Reading a Mixed Polar and Aromatic Surface: A Minibinder Against an N-Acetyltransferase

The target is an N-acetyltransferase from Pilimelia, and the chain used here may be one domain of it. The site poses a mixed chemical problem. A strand (T38 to V42) offers backbone polar groups. Next to it runs a glycine-rich loop, G48 to G50, with the cationic R47 at its edge and the start of a helix (I51, A52, T53) just beyond. P75 and F76 form a nonpolar patch, flanked by D78, H79, R82 and L83. Further off lie W98 and a loop that includes P101, A102 and D104. A binder must satisfy exposed polar groups and cover greasy ones within a small area.

Target sequence: MDITVTEEPDRQRFVAHDGAERVGVLDYQVRGDVLALTHTGVDPARRGGGIATVLVTRALDAVRDSGRRIVPVCPFVDHVLRLEPRYADLVAGDRAQWSGPAGD

The binder is a 93-residue helical minibinder, and most of its contacts come from its second and third helices.

Starting binder sequence: SEREKGEIVISAMEKMKKELEKSPEYREYAESFAYMIKRAENKLKRVSEEDLEDAVELIISNALQFAEVLENEIPGGEKPLSELIELLRELKQ

In silico complex, binder last:
């Protein structure tokens, strides 16, 4: 499996492709240089491939390379951050203002 | 009631967490459910009646989103996960 991850800023998302096939998406909202990563989705036909982990880690690499920060609104992004402490410095310190009424 | 919905989601997440804990390779997924359970419990304790419906909807949506991604990350044999997803979709309707 050869996954490429690209950013589509005008649609506010990162997209994973396996060749020509779109297999995953990571949606975000922008506030300044902070990306609130809100939703991770993977093609249900791609069970057991680890596509979501690849998508999130490569998106986080791109965020680091561009000097941006993130808020892990998506629970799967939060999960990846626990697995990969090397991304901890990307987390903006104001997570609460992005979580909404239920997010506390 | 909405509060009962929230408690049903928490109970279903606890069941899923316990199932994941049976396998060392899934320990981190179980910990993510533990985190979501704690946040959901705290939210239900603190939320006003005015905001309760929105809070429960968010709890359901977060649980469903994570469970659907997890279904795609784990190789087959995840019947308890399919059951959780089915329950969450029903509650969301």
């Amino acid at each position: 499996m050869d996954i490429t991850v690209t950013e589509e800023p005008d649609r506010q998302r990162f997209v994973a492709h396996d060749g020509a096939e779109r297999v995953g998406v990571l949606d975000y909202q922008v506030r300044g240089d902070v990306l609130a990563l809100t939703h991770t989705g993977v093609d249900p036909a791609r069970r057991g491939g680890g596509i979501a982990t690849v998508l999130v880690t490569r998106a986080l690499d791109a965020v680091r390379d561009s000097g941006r920060r993130i808020v892990p609104v998506c629970p799967f992004v939060d999960h990846v951050l626990r697995l990969e402490p090397r991304y901890a410095d990307l987390v903006a310190g104001d997570r609460a203002q992005w979580s909404g009424p239920a997010g506390d | 009631s909405e509060r009962e919905k929230g408690e049903i989601v928490i109970s279903a997440m606890e069941k899923m967490k316990k199932e994941l804990e049976k396998s060392p390779e899934y320990r981190e997924y179980a910990e993510s459910f533990a985190y979501m359970i704690k946040r959901a419990e705290n939210k239900l304790k603190r939320v006003s009646e005015e905001d309760l419906e929105d809070a429960v909807e968010l709890i359901i949506s977060n649980a469903l989103q994570f469970a659907e991604v997890l279904e795609n990350e784990i190789p087959g044999g995840e019947k308890p996960l399919s059951e959780l997803i089915e329950l969450l979709r029903e509650l969301k309707q």

Every structure here, and every gain, loss or lack of change in binding, was computed, not measured. Each variant was compared with the running best, which at first was the starting design.

1. The first variant carried E28L and E73F. On helix 2, binder E28 rested against target L83. On helix 3, E73 was far busier: it lay against G50, A52 and F76, and its side chain hydrogen-bonded to T53 and to the backbone of I51 and A52. Predicted affinity decreased sharply, and the starting design stayed the running best. The model found no reliable placement for either new side chain. A likely reason is that phenylalanine cannot replace the hydrogen bonds of E73, though E28L may have contributed.

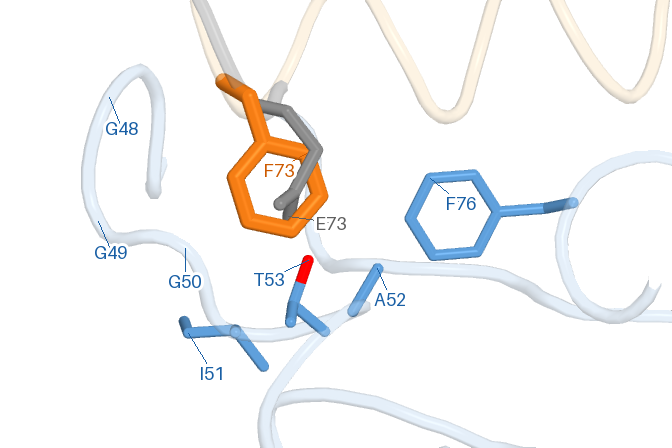
E73F laid onto the earlier design's pose, with the old side chain gray, the new one orange and target residues G48, G49, G50, I51, A52, T53 and F76 blue. Dashes in these pictures mark polar contacts in a single prediction; the text follows the consensus of the predictions, so the two can differ.

2. R39L and K43R came next, both on helix 2. R39 lightly touched target S99, G103 and D104, while K43 grazed A102, G103 and D104. The variant was predicted to bind more weakly, so neither mutation was kept. Neither new residue held a lasting contact with the target. K43R preserved the positive charge, so the loss of R39's charge near the acidic D104 may have mattered more, although the two mutations were not separated.

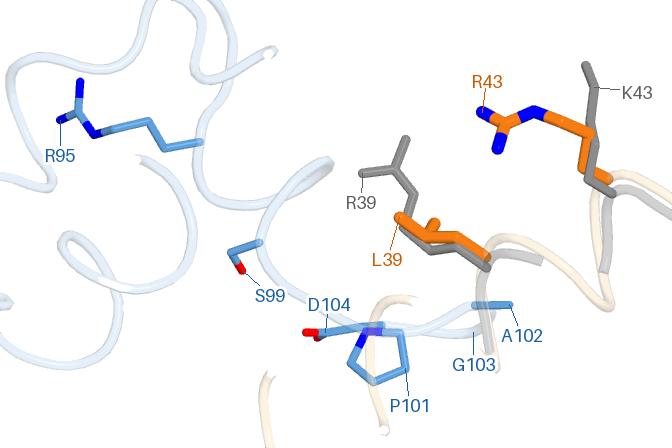
R39L and K43R beside target residues R95, S99, P101, A102, G103 and D104.

3. This variant combined K43Q with N62V. K43 again started from its loose contact with A102, G103 and D104; N62, on helix 3, only brushed P75. The pair was predicted to diminish binding, and the starting design remained the running best. V62 did settle against P75, but Q43 found no stable partner. Losing a positive charge near D104 is one possible cause; the gained proline contact clearly did not make up the difference.

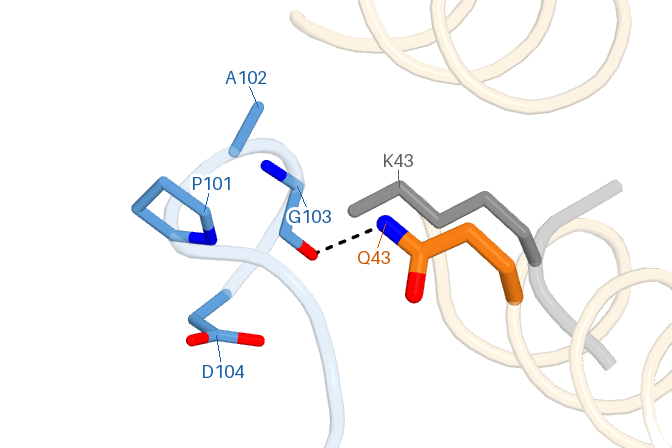
K43Q beside target residues P101, A102, G103 and D104.

4. F66V was paired with I74L. F66, on helix 3, covered P75, F76 and H79, whereas I74, in the loop that follows, made only slight contact with G48. Predicted affinity fell by a large margin, and both mutations were dropped. Neither new residue could be placed reliably. Valine is smaller than phenylalanine and has no aromatic ring, so it probably covered this patch poorly; the share due to I74L is unknown.

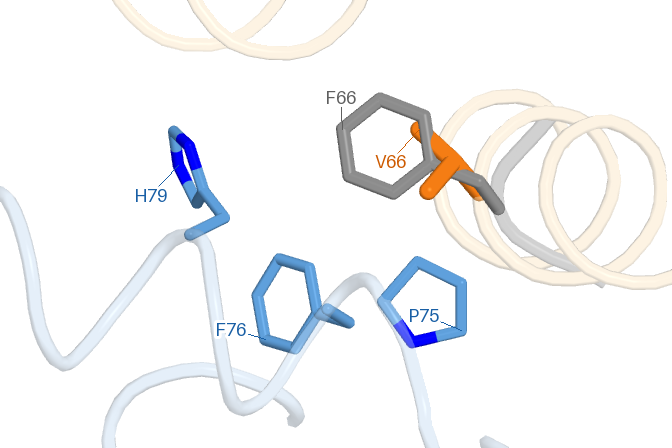
F66V beside target residues P75, F76 and H79.

5. E28K and V69H were made together. E28 touched L83, and V69, on helix 3, sat against T40 and F76. The variant was predicted to bind much more weakly, leaving the starting design in place. No trustworthy pose emerged for K28 or H69. Histidine is larger and more polar than valine, which may have suited the space beside F76 badly, but the result belongs to the pair.

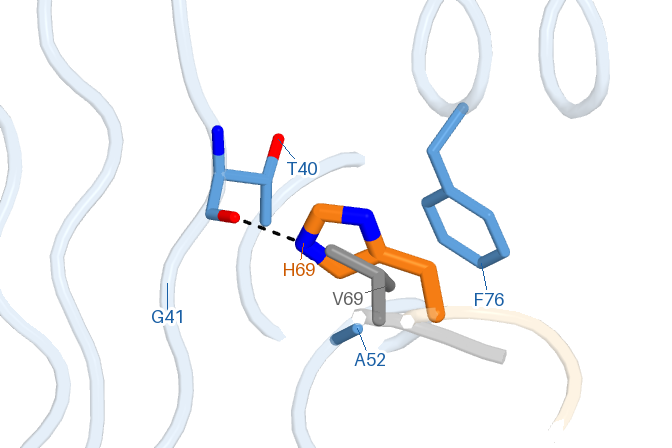
V69H beside target residues T40, G41, A52 and F76.

6. N62Y was joined by E71R. N62 made slight contact with P75, while E71 lay against R47 and formed a salt bridge with it. Predicted affinity increased, and both mutations were carried forward in a new running best. Y62 now covered P75 and P101, and N72 gained a hydrogen bond to R47. R71 still lay along R47 despite their matching charges. The broad aromatic ring against two prolines is the more plausible source of the gain, since E71R gave up a salt bridge.

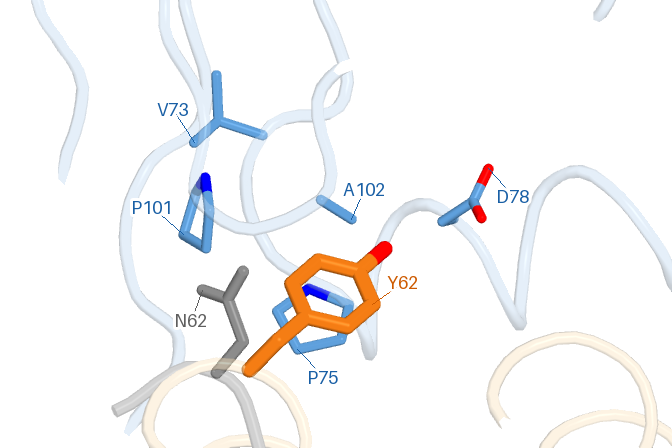
N62Y beside target residues V73, P75, D78, P101 and A102.

7. On this new background, L58V and V69F were introduced on helix 3. L58 touched P101; V69 still bordered T40 and F76. Binding was predicted to drop steeply, and the running best was unchanged. V58 reached W98 as well as P101, and Y62 gained a hydrogen bond to D78. F69, however, touched A52 and F76 but no longer T40, while Q65 lost H39 and R71 lost R47. Phenylalanine may simply have been too bulky for position 69.

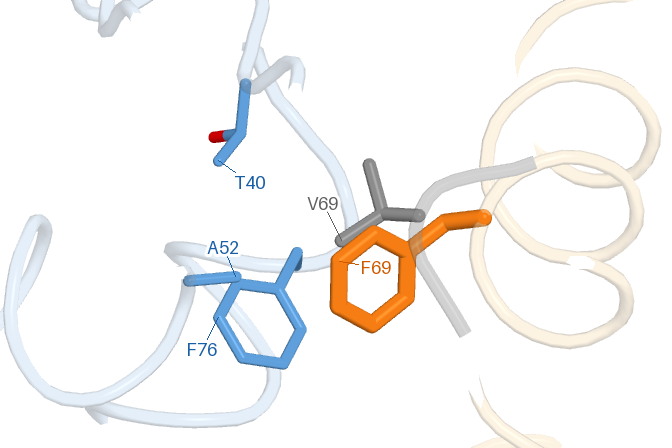
V69F beside target residues T40, A52 and F76.

8. F66L was tested with E78Y. F66 spanned P75, F76 and H79, and E78, on helix 4, formed a salt bridge with R47. The variant was predicted to bind more weakly and was set aside. L66 kept only P75, and Y78 had no stable partner on the target. New contacts from M36 to P75, Y62 to V73 and L70 to F76 did not compensate. Loss of the aromatic ring and loss of the salt bridge are both reasonable explanations, and the pair cannot tell them apart.

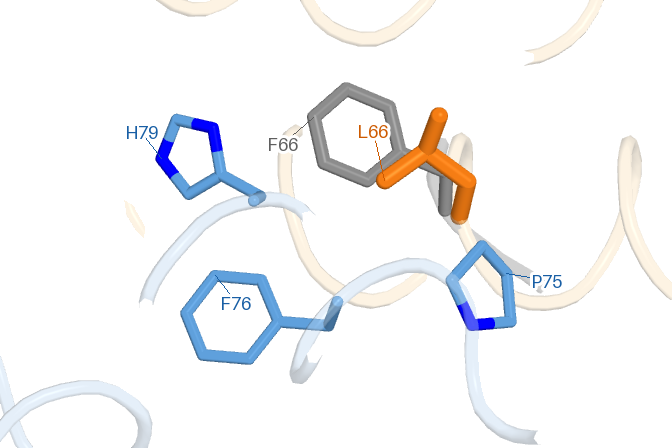
F66L beside target residues P75, F76 and H79.

9. Y29L and F66Y followed. Y29, on helix 2, lay against H79, which F66 also touched along with P75 and F76. Predicted affinity decreased greatly, so the running best kept both original aromatics. Neither replacement had a dependable pose. Tyrosine retains the ring but adds a hydroxyl, which may be unwelcome in a largely nonpolar contact; Y29L, which removed a ring near H79, could equally have been responsible.

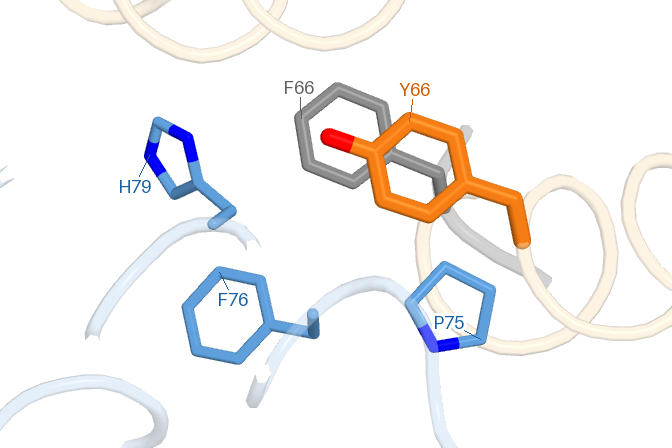
F66Y beside target residues P75, F76 and H79.

10. Q65L and N72H were both on helix 3. Q65 rested on H39 and P75. N72 hydrogen-bonded to R47 and to the backbone of V42, and its own backbone was paired with that of G48. The variant was predicted to bind far more weakly, and neither mutation was retained. L65 kept P75 but lost H39. H72 touched V42 and P44 and preserved the backbone pairing, but not the side-chain hydrogen bonds. That loss of polar contacts is a likely contributor.

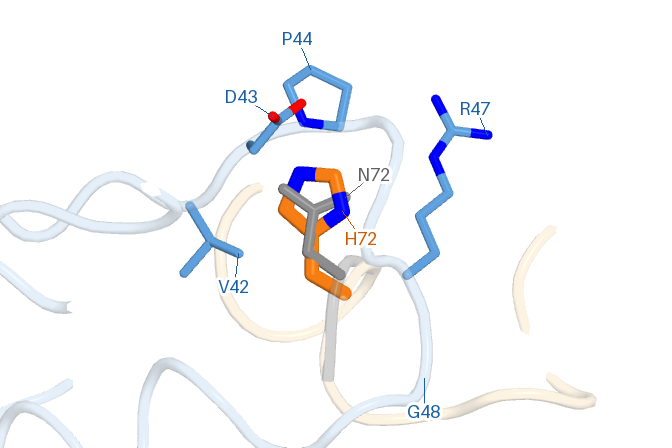
N72H beside target residues V42, D43, P44, R47 and G48.

11. Y62F was combined with E73S. Y62 covered P75 and P101, while E73 held its place by the glycine-rich loop, bonded to T53 and to the backbone of A52 and T53. A large loss of binding was predicted, and the running best stood. F62 kept both prolines and added A102, but S73 made only faint contact with G48 and A52. The damage therefore seems more likely to lie at position 73, where serine is shorter and uncharged.

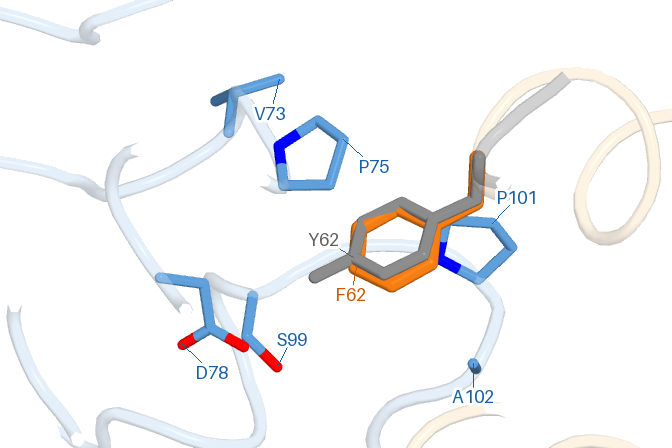
Y62F beside target residues V73, P75, D78, S99, P101 and A102.

12. Q65P and R71L were tried together. Q65 touched H39 and P75; R71 lay along R47, a residue of the same charge. Predicted affinity decreased, and both mutations were discarded. P65 still met P75 but not H39, L71 made a backbone hydrogen bond to R47, and Y62 gained one to D78. Proline commonly disturbs helices, which may explain the loss. Removing the charge clash at position 71 did not rescue the variant.

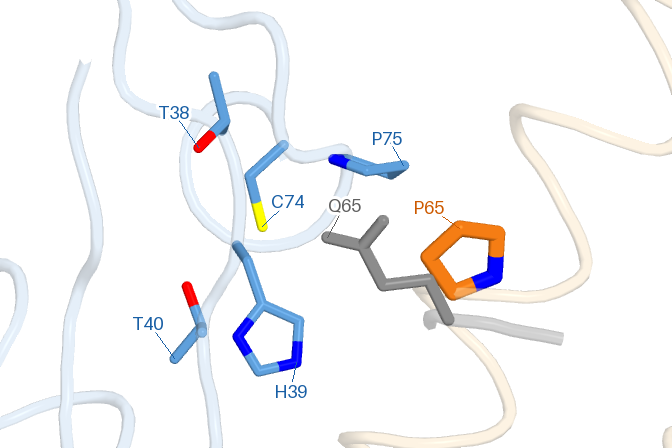
Q65P beside target residues T38, H39, T40, C74 and P75.

13. Y62F returned, this time with E73N. The original residues had the same roles as before: Y62 against P75 and P101, E73 bonded around A52 and T53. The variant was predicted to bind much more weakly, and the running best did not change. Neither new side chain could be placed with assurance. Asparagine is polar but shorter than glutamate and uncharged, so it may not have sustained the same hydrogen bonds.

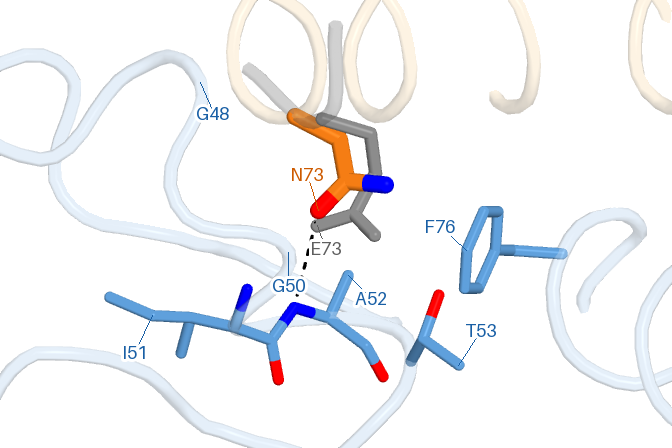
E73N beside target residues G48, G50, I51, A52, T53 and F76.

14. N72Y and E73M altered two neighbors at once. N72 bonded to R47 and the V42 backbone, and E73 to T53 and the backbone of A52 and T53. Predicted binding was strongly diminished, and both original residues were kept. Y72 touched P44 and kept its backbone pairing with G48; M73 touched G50 and A52. New hydrogen bonds from E28 to H79 and from Y62 to D78 did not offset the change. Methionine cannot supply the hydrogen bonds that E73 made, a probable part of the cost.

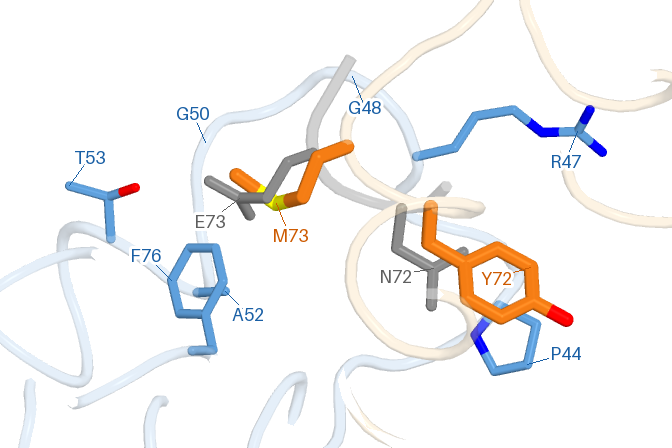
E73M and N72Y beside target residues P44, R47, G48, G50, A52, T53 and F76.

15. L58F and V69T were introduced together. L58 touched P101, and V69 lay against T40 and F76. The variant was predicted to bind more tightly, and both mutations entered the running best. F58 spread over Q97, W98, A102 and G103, and M36, R39 and K43 all gained contacts with W98. T69 kept its neighbors and added a side-chain hydrogen bond to the backbone of T40. An aromatic near W98 and a hydroxyl near T40 are both plausible contributors, but neither was isolated.

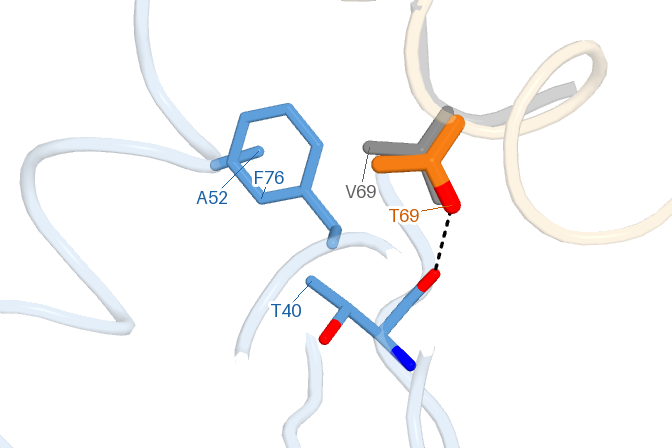
V69T beside target residues T40, A52 and F76.

16. The last variant joined E28K to N72D. E28 touched L83. N72 hydrogen-bonded to R47 and the V42 backbone, with its own backbone paired to G48. The combination was predicted to boost binding, and both mutations were carried forward. K28 still met L83. D72 exchanged its V42 contacts for a salt bridge with R47, and R71 again lay along R47. Opposite charges at positions 72 and 47 offer the simplest explanation, though E28K may have helped.

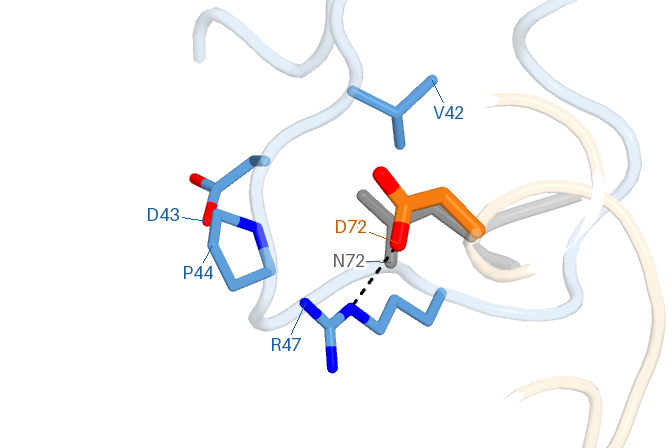
N72D beside target residues V42, D43, P44 and R47.

The final running best was the overall best, with a large predicted gain over the starting design. It carries E28K, L58F, N62Y, V69T, E71R and N72D.

Final binder sequence: SEREKGEIVISAMEKMKKELEKSPEYRKYAESFAYMIKRAENKLKRVSEEDLEDAVEFIISYALQFAETLRDEIPGGEKPLSELIELLRELKQ

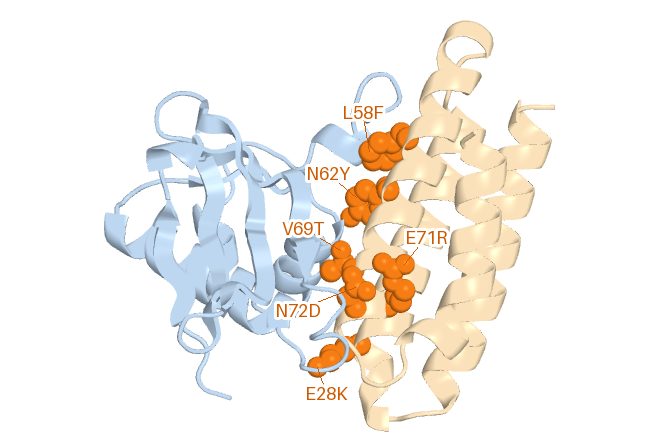
The whole final complex, with the target pale blue, the binder pale orange and the side chains that differ from the starting design as orange spheres.

What this target wants from a binder

The predictions favor glutamate at position 73 most consistently. Phenylalanine, serine, asparagine and methionine each appeared in a much weaker variant, always beside another mutation. The lesson is to keep an acidic side chain that can bond to T53 and the nearby backbone.

Phenylalanine is favored at 66, against P75, F76 and H79: valine, leucine and tyrosine all accompanied losses. Position 69 appears to want something compact. Threonine joined a gain, while histidine and phenylalanine joined large losses.

Near R47, aspartate at 72 is favored over the histidine and tyrosine tried there, and keeping E78 preserves another acidic partner. R71 is harder to read: it arrived with a gain despite its like charge, and the leucine replacement was tested only alongside a proline.

Aromatics are favored at 58, near W98, and at 62, near P75, but their separate contributions remain unknown. Phenylalanine at 62 was tried only with harmful company. Q65 is best left alone, since both leucine and proline there came with losses. So is Y29, with less certainty.

R39 and K43 are also worth retaining near W98 and the acidic loop. Position 28 is unresolved, because lysine appeared in both a loss and a gain. Overall, the predictions favor aromatic cover for the nonpolar patches, acids facing R47 and the glycine-rich loop, and no bulk at 69.